Design review of a minibinder against a Pseudoalteromonas helix-hairpin-helix protein

The binder covers a surface made largely of loops, where aliphatic and aromatic side chains lie among asparagines and exposed backbone, next to the end of the chain. This surface belongs to a helix-hairpin-helix DNA-binding motif class 1 domain-containing protein from Pseudoalteromonas.

Target sequence: MHIKRMLLITSLLFFTHSYAAEKAPSLLTPKSQPDNIEHIRVINVNSAHLEELAALPGIGKKKAQAIIDYRIKHGNFFDLTSLSQVKGIGQGILGKLEGKVAF

Starting minibinder, 86 residues: SEKDKLIKEIVQLAVMITISEKNLKEMEEELAKLEEMLKKMKGSAAAAEVTKIIIKRRKNIRLQKASLRRQIKKYIRLLKELERLA

Folding the sequences together gives this model.
Amino acid sequence: MHIKRMLLITSLLFFTHSYAAEKAPSLLTPKSQPDNIEHIRVINVNSAHLEELAALPGIGKKKAQAIIDYRIKHGNFFDLTSLSQVKGIGQGILGKLEGKVAF
Amino acid sequence: SEKDKLIKEIVQLAVMITISEKNLKEMEEELAKLEEMLKKMKGSAAAAEVTKIIIKRRKNIRLQKASLRRQIKKYIRLLKELERLA
């Protein structure tokens, strides 16, 4: 048990340094998991296109365009709080975005 | 279940961390280009504008590194919690 947990921890640290290795994460098993891991979608707000941003909860086409316009003028977002500087993105929307976006 | 929710959160955070590391690397590469550009334009009026951009980019990189550090700490904590539930 401890050997597997230590390998899991070290694999995930390697995983964060090499994104390409993520495509074959079978630490738990290669078989399909009952808890729908494939439903995990995380949007990179610093590179995502309009359609991807507009698919986020509480983000429509106008807010998605405002996100794009802001990052072009001011640079990358670094957390949820920095995203709130975009017009129309307040605490209610930020709560819906938790776990769904990356910076 | 509690374990399933924790695994989902761990996987979400791993994906977020991987994306953030890639974005940070790109930001650092862009900053290096701006710093090289500034060396070539010393004393010009344009140098002042590029300097303002560099200062803002250094601040953004610092903030993103701090945010990434917090995410990695949380990721490690969640892995330890998963081990406890095993």
């Amino acid at each position: 048990m401890h050997i597997k947990r230590m390998l899991l921890i070290t694999s995930l640290l390697f995983f964060t340094h090499s994104y390409a290795a993520e495509k074959a994460p079978s630490l738990l098993t290669p078989k399909s998991q009952p808890d729908n891991i494939e439903h995990i979608r995380v949007i990179n707000v610093n590179s995502a296109h309009l359609e991807e941003l507009a698919a986020l909860p509480g983000i429509g086409k106008k807010k998605a365009q405002a996100i794009i316009d802001y990052r072009i003028k001011h640079g990358n977002f670094f957390d949820l709080t920095s995203l709130s500087q975009v017009k129309g993105i307040g605490q209610g929307i930020l709560g819906k975005l938790e776990g769904k976006v990356a910076f | 279940s509690e374990k399933d929710k924790l695994i989902k959160e761990i996987v979400q955070l791993a994906v977020m961390i991987t994306i953030s590391e890639k974005n940070l690397k790109e930001m650092e590469e862009e900053l290096a280009k701006l710093e090289e550009m500034l060396k070539k334009m010393k004393g010009s009026a344009a140098a002042a504008e590029v300097t303002k951009i560099i200062i803002k980019r250094r601040k953004n990189i610092r903030l993103q590194k701090a945010s990434l550090r917090r995410q990695i700490k949380k990721y490690i904590r969640l892995l330890k919690e998963l081990e406890r539930l095993a």

The structures and the effects on binding are computed guesses, presumably sensible but never measured.

The binder meets the target with two helices. On the first, Lys8, Val11 and Gln12 rest against target Ile40, while Val15, Met16 and Ile19 gather around target Val42. Further along, Asn23 hydrogen bonds to target Asn44 and the backbone of target Phe103. The second helix brings Asn60 to target His74, and Leu63, Gln64 and Ser67 to target Phe78. Every replacement is in the binder, and each mutant is built on and compared with the template, meaning the best design so far.

With p.Ile19Tyr, predicted binding is reduced. Isoleucine lies against target Val42, Asn44 and Ala102, and tyrosine keeps only the latter two. The binder shifts, Met16 also leaves target Val42, and Asn23 trades its hydrogen bond to target Asn44 for one to target Asn76. The ring is probably too bulky to fit without displacing its neighbours. The starting design remains the template.

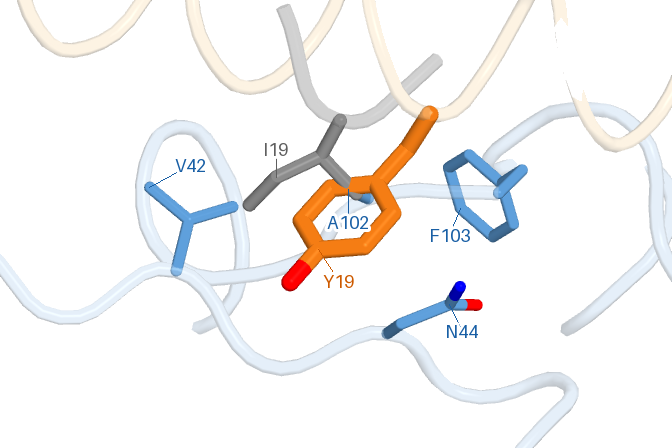
p.Ile19Tyr beside target Val42, Asn44, Ala102 and Phe103, with the old side chain in gray, the new one in orange and target residues in blue. Each close-up shows one of several predicted models, with close polar atoms joined by dashes; the text follows the consensus of the predictions, so the two can differ.

The replacement p.Asn23His is predicted to be severely damaging. Asparagine links target Asn44 to the backbone of target Phe103, whereas with histidine the binder cannot be placed reliably at all. A small amide can both donate and accept hydrogen bonds, and the larger imidazole ring presumably cannot do so with the same geometry. The mutant is dropped.

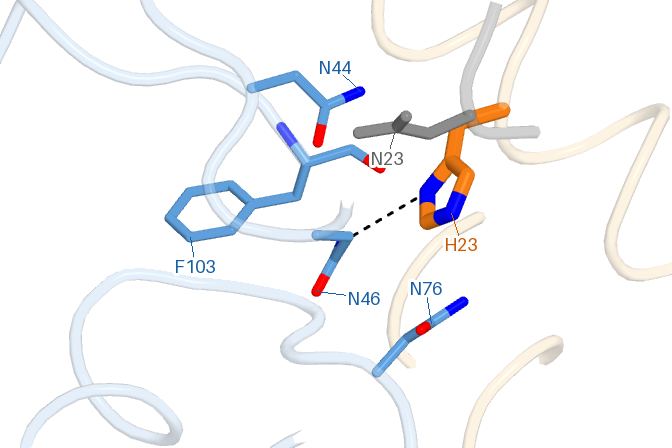
p.Asn23His among target Asn44, Asn46, Asn76 and Phe103.

For p.Ser20Ala the result is a predicted gain, and this mutant becomes the template. Both side chains only graze target Phe103, so direct contact does not explain it. Alanine favors a helix more than serine does and may steady the turn preceding Asn23. As the binder resettles, the hydrogen bond from Asn60 moves from the backbone of target His74 to that of target Asn76.

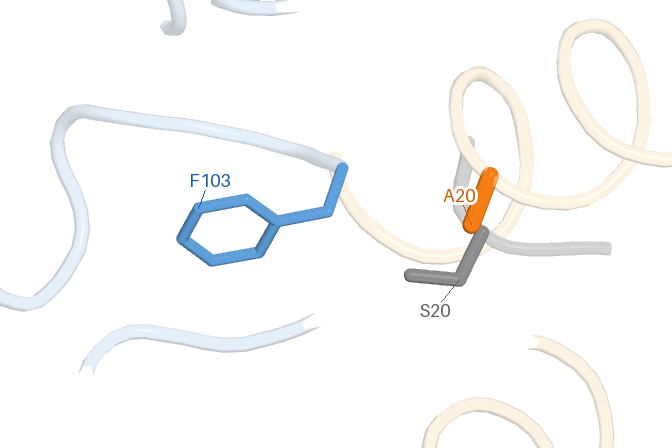
p.Ser20Ala next to target Phe103.

Combining p.Val11Lys, p.Val15Leu, p.Thr18Ala and p.Ile19Pro brings a large predicted loss, and the template stands. Val11, Val15 and Ile19 normally form a nonpolar stripe over target Ile40 and Val42, but this mutant finds no dependable position on the target. Proline is the likeliest cause, because it interrupts the backbone hydrogen bonding of a helix, although its effect is not separated from the others.

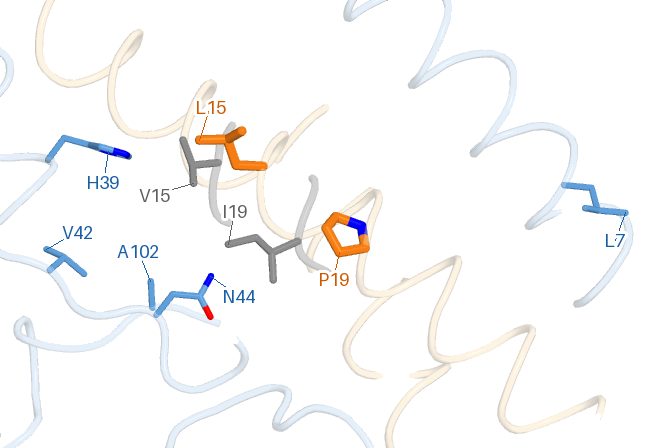
p.Ile19Pro and p.Val15Leu with target His39, Val42, Asn44 and Ala102.

The pair p.Val11Leu and p.Asn23Leu is predicted to weaken binding greatly and is not kept. The modelled complex is too uncertain to show new contacts. Leucine at position 11 preserves the nonpolar character facing target Ile40, but at position 23 it removes the amide that bonds to target Asn44 and Phe103. Read alongside the histidine mutant, this suggests that position 23 needs both the size and the polarity of asparagine.

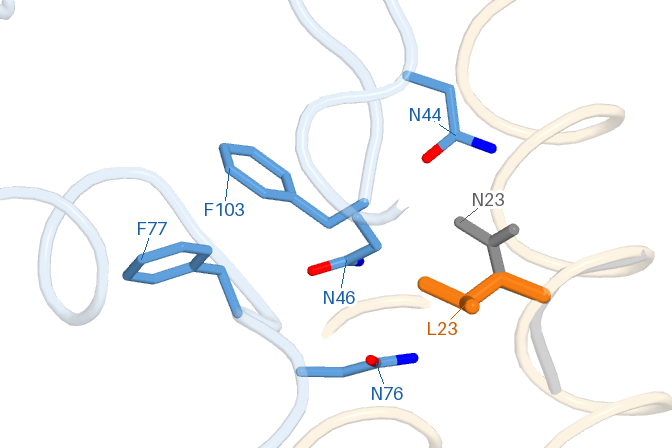
p.Asn23Leu, laid onto the earlier design's pose, near target Asn44, Asn76 and Phe103.

Predicted binding is essentially unchanged by p.Thr18Ser with p.Gln64Met, so the template stays. Position 18 makes no lasting contact in either form. Met64 gives up the glutamine's hydrogen bond to the backbone of target Phe103, stays against target Phe78 and reaches target Asn76. The added packing may make up for the missing bond.

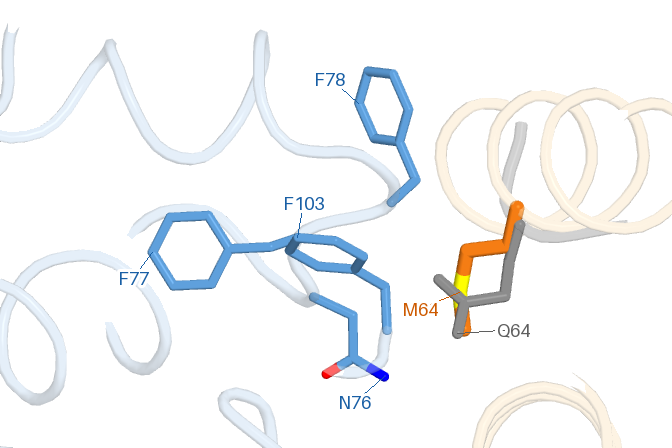
p.Gln64Met facing target Asn76, Phe77, Phe78 and Phe103.

Together, p.Met37Leu and p.Lys56Tyr give a predicted loss and are set aside. Position 37 does not engage the target. Tyr56 lies against target His74, as lysine does, and adds a hydrogen bond to its backbone, but Asn60 loses its bond to the backbone of target Asn76. The exchange may be a poor one, though an effect of Leu37 within the binder cannot be excluded.

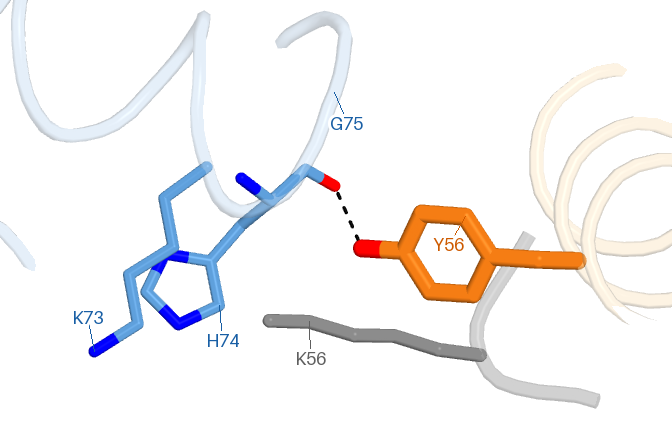
p.Lys56Tyr alongside target Lys73, His74 and Gly75.

The mutant carrying p.Met16Glu and p.Ser67Ala has reduced predicted binding, leaving the template as it is. Met16 spans target Val42, Gly99 and Ala102, of which glutamate retains only Ala102, and Val15 and Ile19 also come away from target Val42. Ala67 touches target Phe78 but lacks the hydroxyl that bonds to its backbone. Either a charge on a nonpolar patch or the lost bond could be responsible.

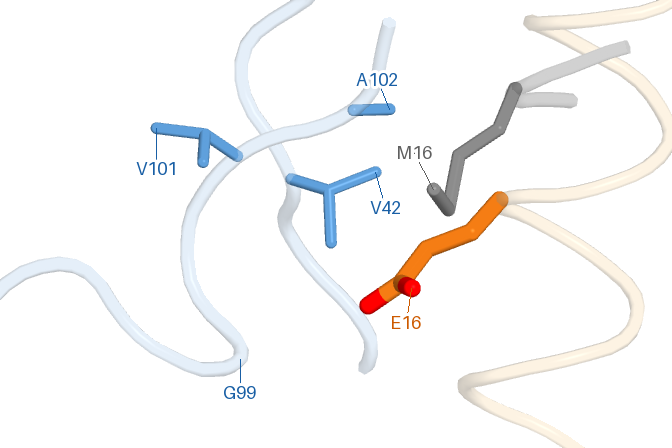
p.Met16Glu with target Val42, Gly99, Val101 and Ala102.

Making p.Gln12Leu and p.Met16Gln together is predicted to strengthen binding, and both enter the template. Position 12 moves from target Ile40 to target Gly99, where the absence of a side chain may let leucine approach closely. Gln16 leaves target Val42 and Gly99, keeps target Ala102 and hydrogen bonds to the backbone of target Val101. Unlike glutamate, glutamine is neutral and can donate a hydrogen bond, which plausibly suits this loop. The credit belongs to the pair.

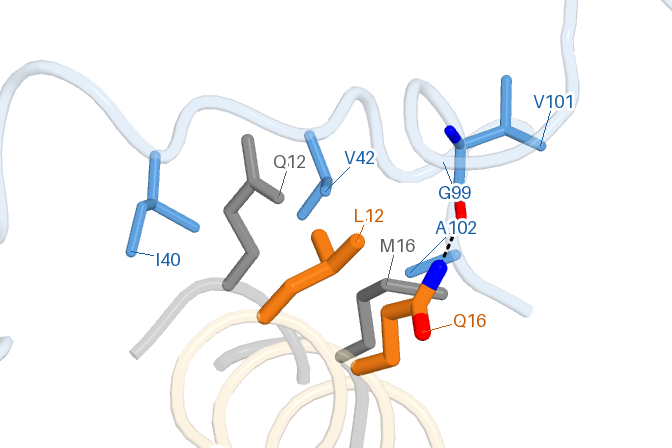
p.Met16Gln and p.Gln12Leu with target Ile40, Val42, Gly99, Val101 and Ala102.

The set p.Asn23His, p.Gln64Glu, p.Arg70Tyr and p.Leu79Lys is predicted to be highly damaging and is discarded. No trustworthy arrangement of the complex emerges. The replacements alter the amides that bond to the backbone of target Phe103 and remove the salt bridge from Arg70 to target Asp79. Since His23 alone has a similar effect on an earlier template, little can be concluded about its companions.

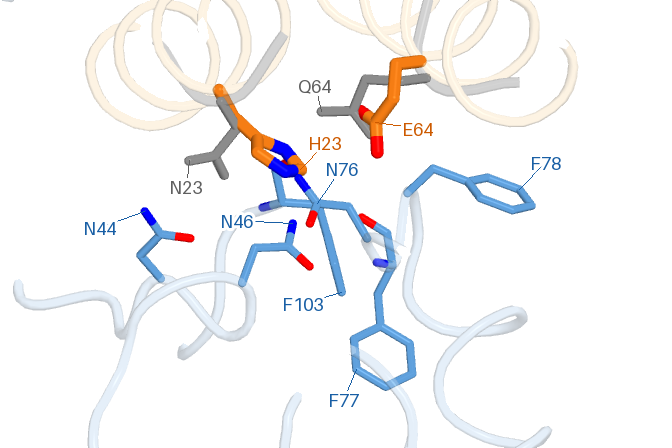
p.Asn23His and p.Gln64Glu, laid onto the earlier design's pose, near target Asn44, Asn76, Phe78 and Phe103.

The replacements p.Lys8Tyr and p.Lys73Glu are predicted to be tolerated, with no advantage to carry forward. In this template Lys8 has no stable contact, whereas tyrosine reaches target Asn36 and Ile40. Binder position 73 stays out of the interface, and Arg70 loses its salt bridge to target Asp79. These changes may cancel, or each may matter little.

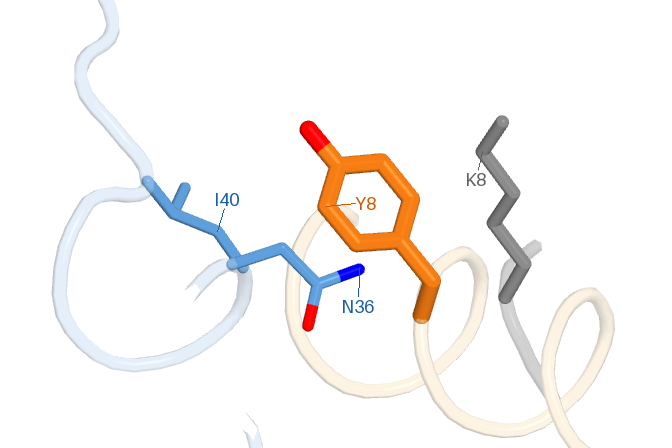
p.Lys8Tyr beside target Asn36 and Ile40.

With p.Val15Phe and p.Gln16Leu, predicted binding is sharply reduced, and the template is retained. Both new side chains touch target Val42, but Leu16 cannot make the glutamine's bond to the backbone of target Val101. Along the same helix, Val11 loses target Ile40, Leu12 loses target Gly99 and Ile19 loses target Asn44. The phenyl ring may prop the helix away just as a polar anchor disappears, so extra nonpolar surface need not mean a better fit.

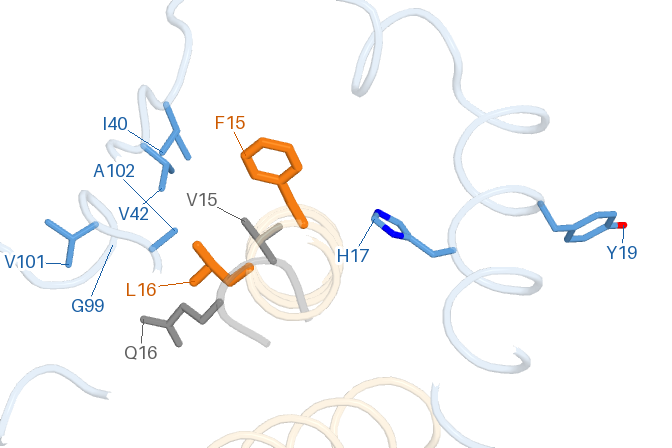
p.Gln16Leu and p.Val15Phe with target Ile40, Val42, Gly99, Val101 and Ala102.

On its own, p.Gln64Met leaves predicted binding about the same and is not adopted. Methionine again keeps target Phe78 and exchanges the bond to the backbone of target Phe103 for contact with target Asn76. That bond appears dispensable when a long side chain still fills the space.

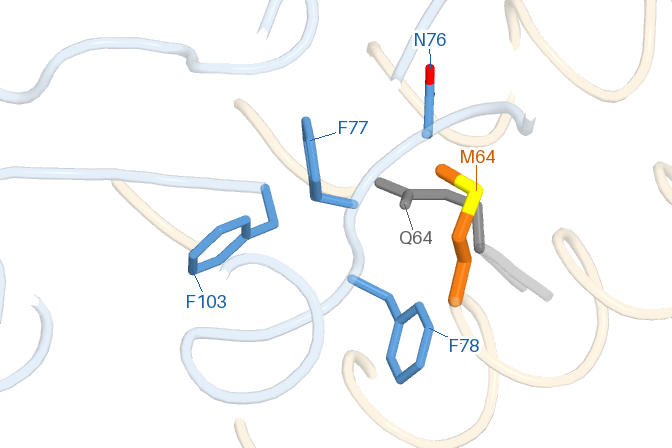
p.Gln64Met near target Asn76, Phe77, Phe78 and Phe103.

Pairing p.Ile19Val with p.Gln64Met is predicted to be neutral, and the template holds. Met64 behaves as before, and binder Glu83 picks up a salt bridge to target Arg5. Val19 keeps target Asn44 and Ala102 but no longer reaches target Val42. Tyrosine loses that same contact, which suggests that its predicted cost comes more from bulk and disturbed neighbours than from leaving target Val42.

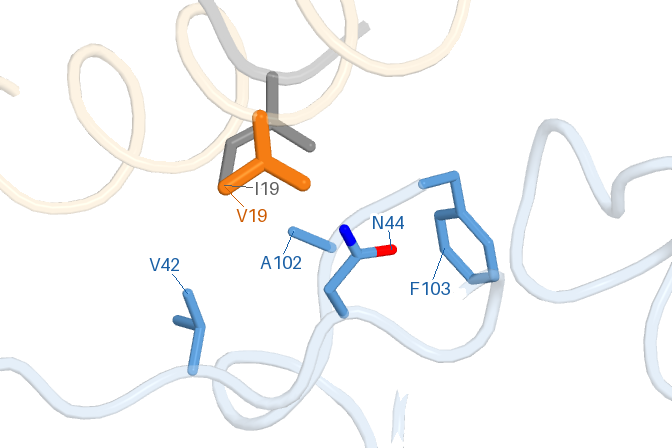
p.Ile19Val beside target Val42, Asn44, Ala102 and Phe103.

The replacement p.Leu13Thr is predicted to be tolerated but does not displace the template. Neither side chain has a lasting contact with the target, which probably explains why a smaller, more polar residue makes so little difference.

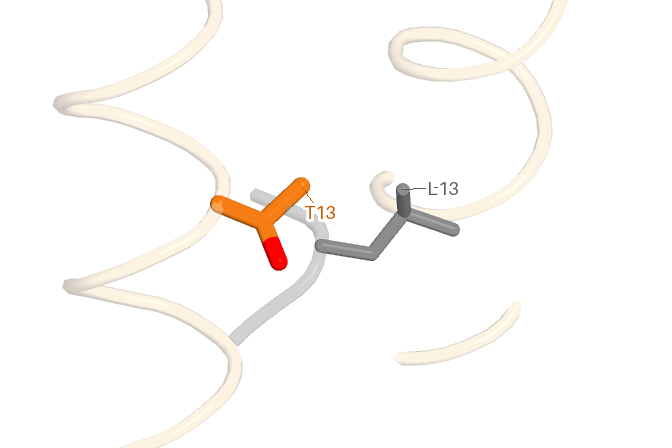
p.Leu13Thr, with no target residue close enough to be drawn.

For p.Leu12Tyr, p.Ile17Met, p.Thr18Ile and p.Lys56Phe together, the predicted loss is large, and none is kept. Tyr12 abandons target Gly99 for target Ile40 and a hydrogen bond to the backbone of target His39. Phe56 stays against target His74 but cannot hydrogen bond to it as lysine does in this template. Positions 17 and 18 remain out of contact, so the aromatic residues are the more obvious suspects, though neither is tested alone.

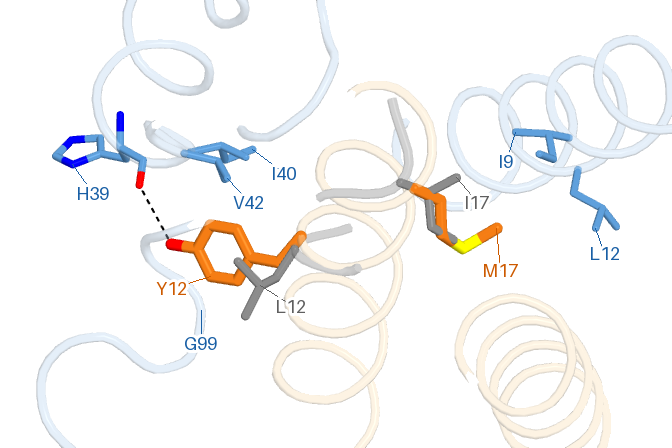
p.Leu12Tyr and p.Ile17Met with target His39, Ile40, Val42 and Gly99.

After p.Leu63Lys, predicted binding is practically unchanged, and the template keeps leucine. Both residues lean on target Phe78. The methylene groups of lysine can probably cover the ring much as leucine does, leaving the charged tip in water.

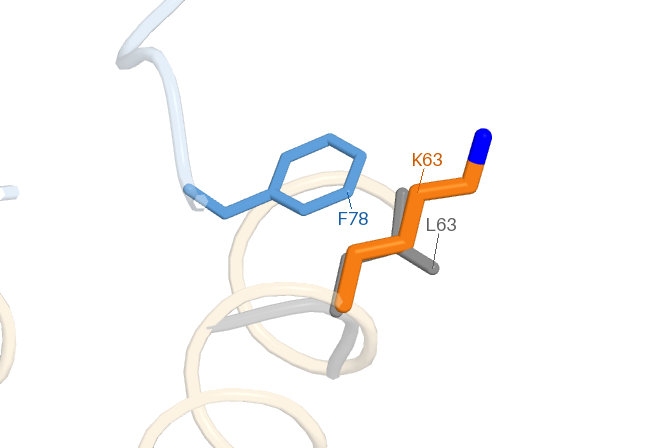
p.Leu63Lys at target Phe78, with the old binder laid onto the new pose.

The combination of p.Val11Gln, p.Ile55Ala, p.Lys56Glu and p.Asn60Val is predicted to be advantageous and becomes the template. Gln11 keeps target Ile40 and adds target Asn36, while position 55 stays clear of the target. Glu56 preserves both packing and hydrogen bonding with target His74. Val60 still touches target Asn76 but gives up the bond to its backbone. In the shifted complex, Arg57 bonds to the backbone of target Ile72, the backbone of Asn23 bonds to target Asn76, and Val15 reaches target Ile40, while Arg70 parts from target Asp79. The gain may come from this broader reseating and cannot be assigned to one replacement.

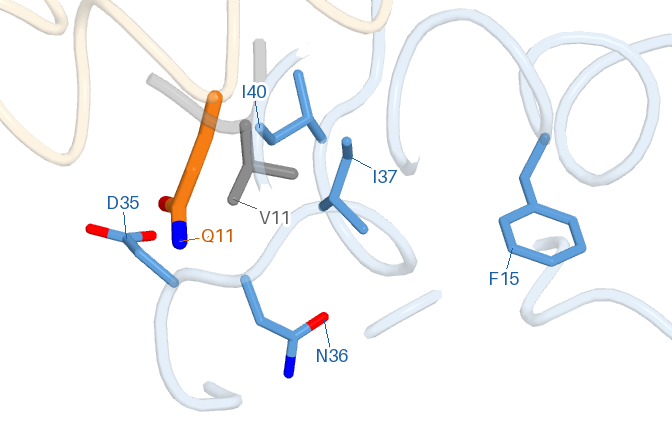
p.Val11Gln near target Asp35, Asn36, Ile37 and Ile40.

This last template is the best design overall, with a confidently modelled interface and a large predicted gain over the start. It carries p.Val11Gln, p.Gln12Leu, p.Met16Gln, p.Ser20Ala, p.Ile55Ala, p.Lys56Glu and p.Asn60Val.

Final sequence: SEKDKLIKEIQLLAVQITIAEKNLKEMEEELAKLEEMLKKMKGSAAAAEVTKIIAERRKVIRLQKASLRRQIKKYIRLLKELERLA

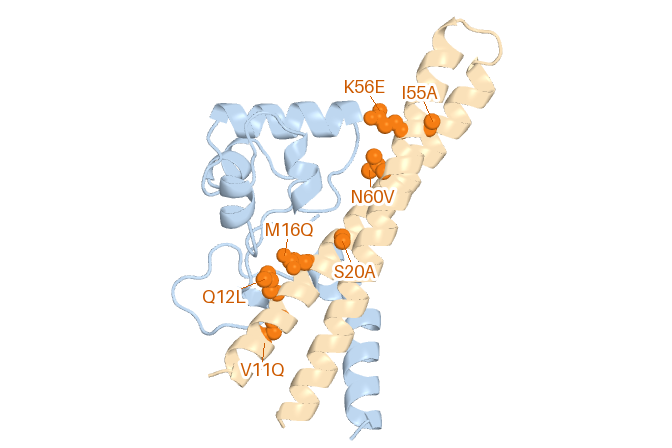
The whole final complex, with the target in pale blue, the binder in pale orange and the side chains that differ from the start as orange spheres.

The predictions favor a binder that offers neutral amides to the target's loops and surrounds them with nonpolar side chains of modest size. On the first helix, the clearest preference is for Asn23, bonded to target Asn44 and Phe103, with alanine nearby at position 20. Leu12 on target Gly99 and Gln16 at the backbone of target Val101 are favored as a pair. Gln11 and Val15 cover target Ile40, and position 19 suits isoleucine or valine against target Asn44 and Ala102.

On the second helix, the favored arrangement has a flexible polar residue at position 56 bonding to target His74, Arg57 bonding to the target backbone from Ile72 to His74, and Val60 against target Asn76. Around target Phe78 there is more freedom, with leucine or lysine at position 63 and glutamine or methionine at position 64, while Ser67 supplies a bond to the target backbone. The predictions argue against replacing Asn23 or putting tyrosine at position 19. With less certainty, because the evidence comes from combined replacements, they also discourage proline in the first helix, glutamate or leucine at position 16, and aromatic rings at positions 12, 15 and 56.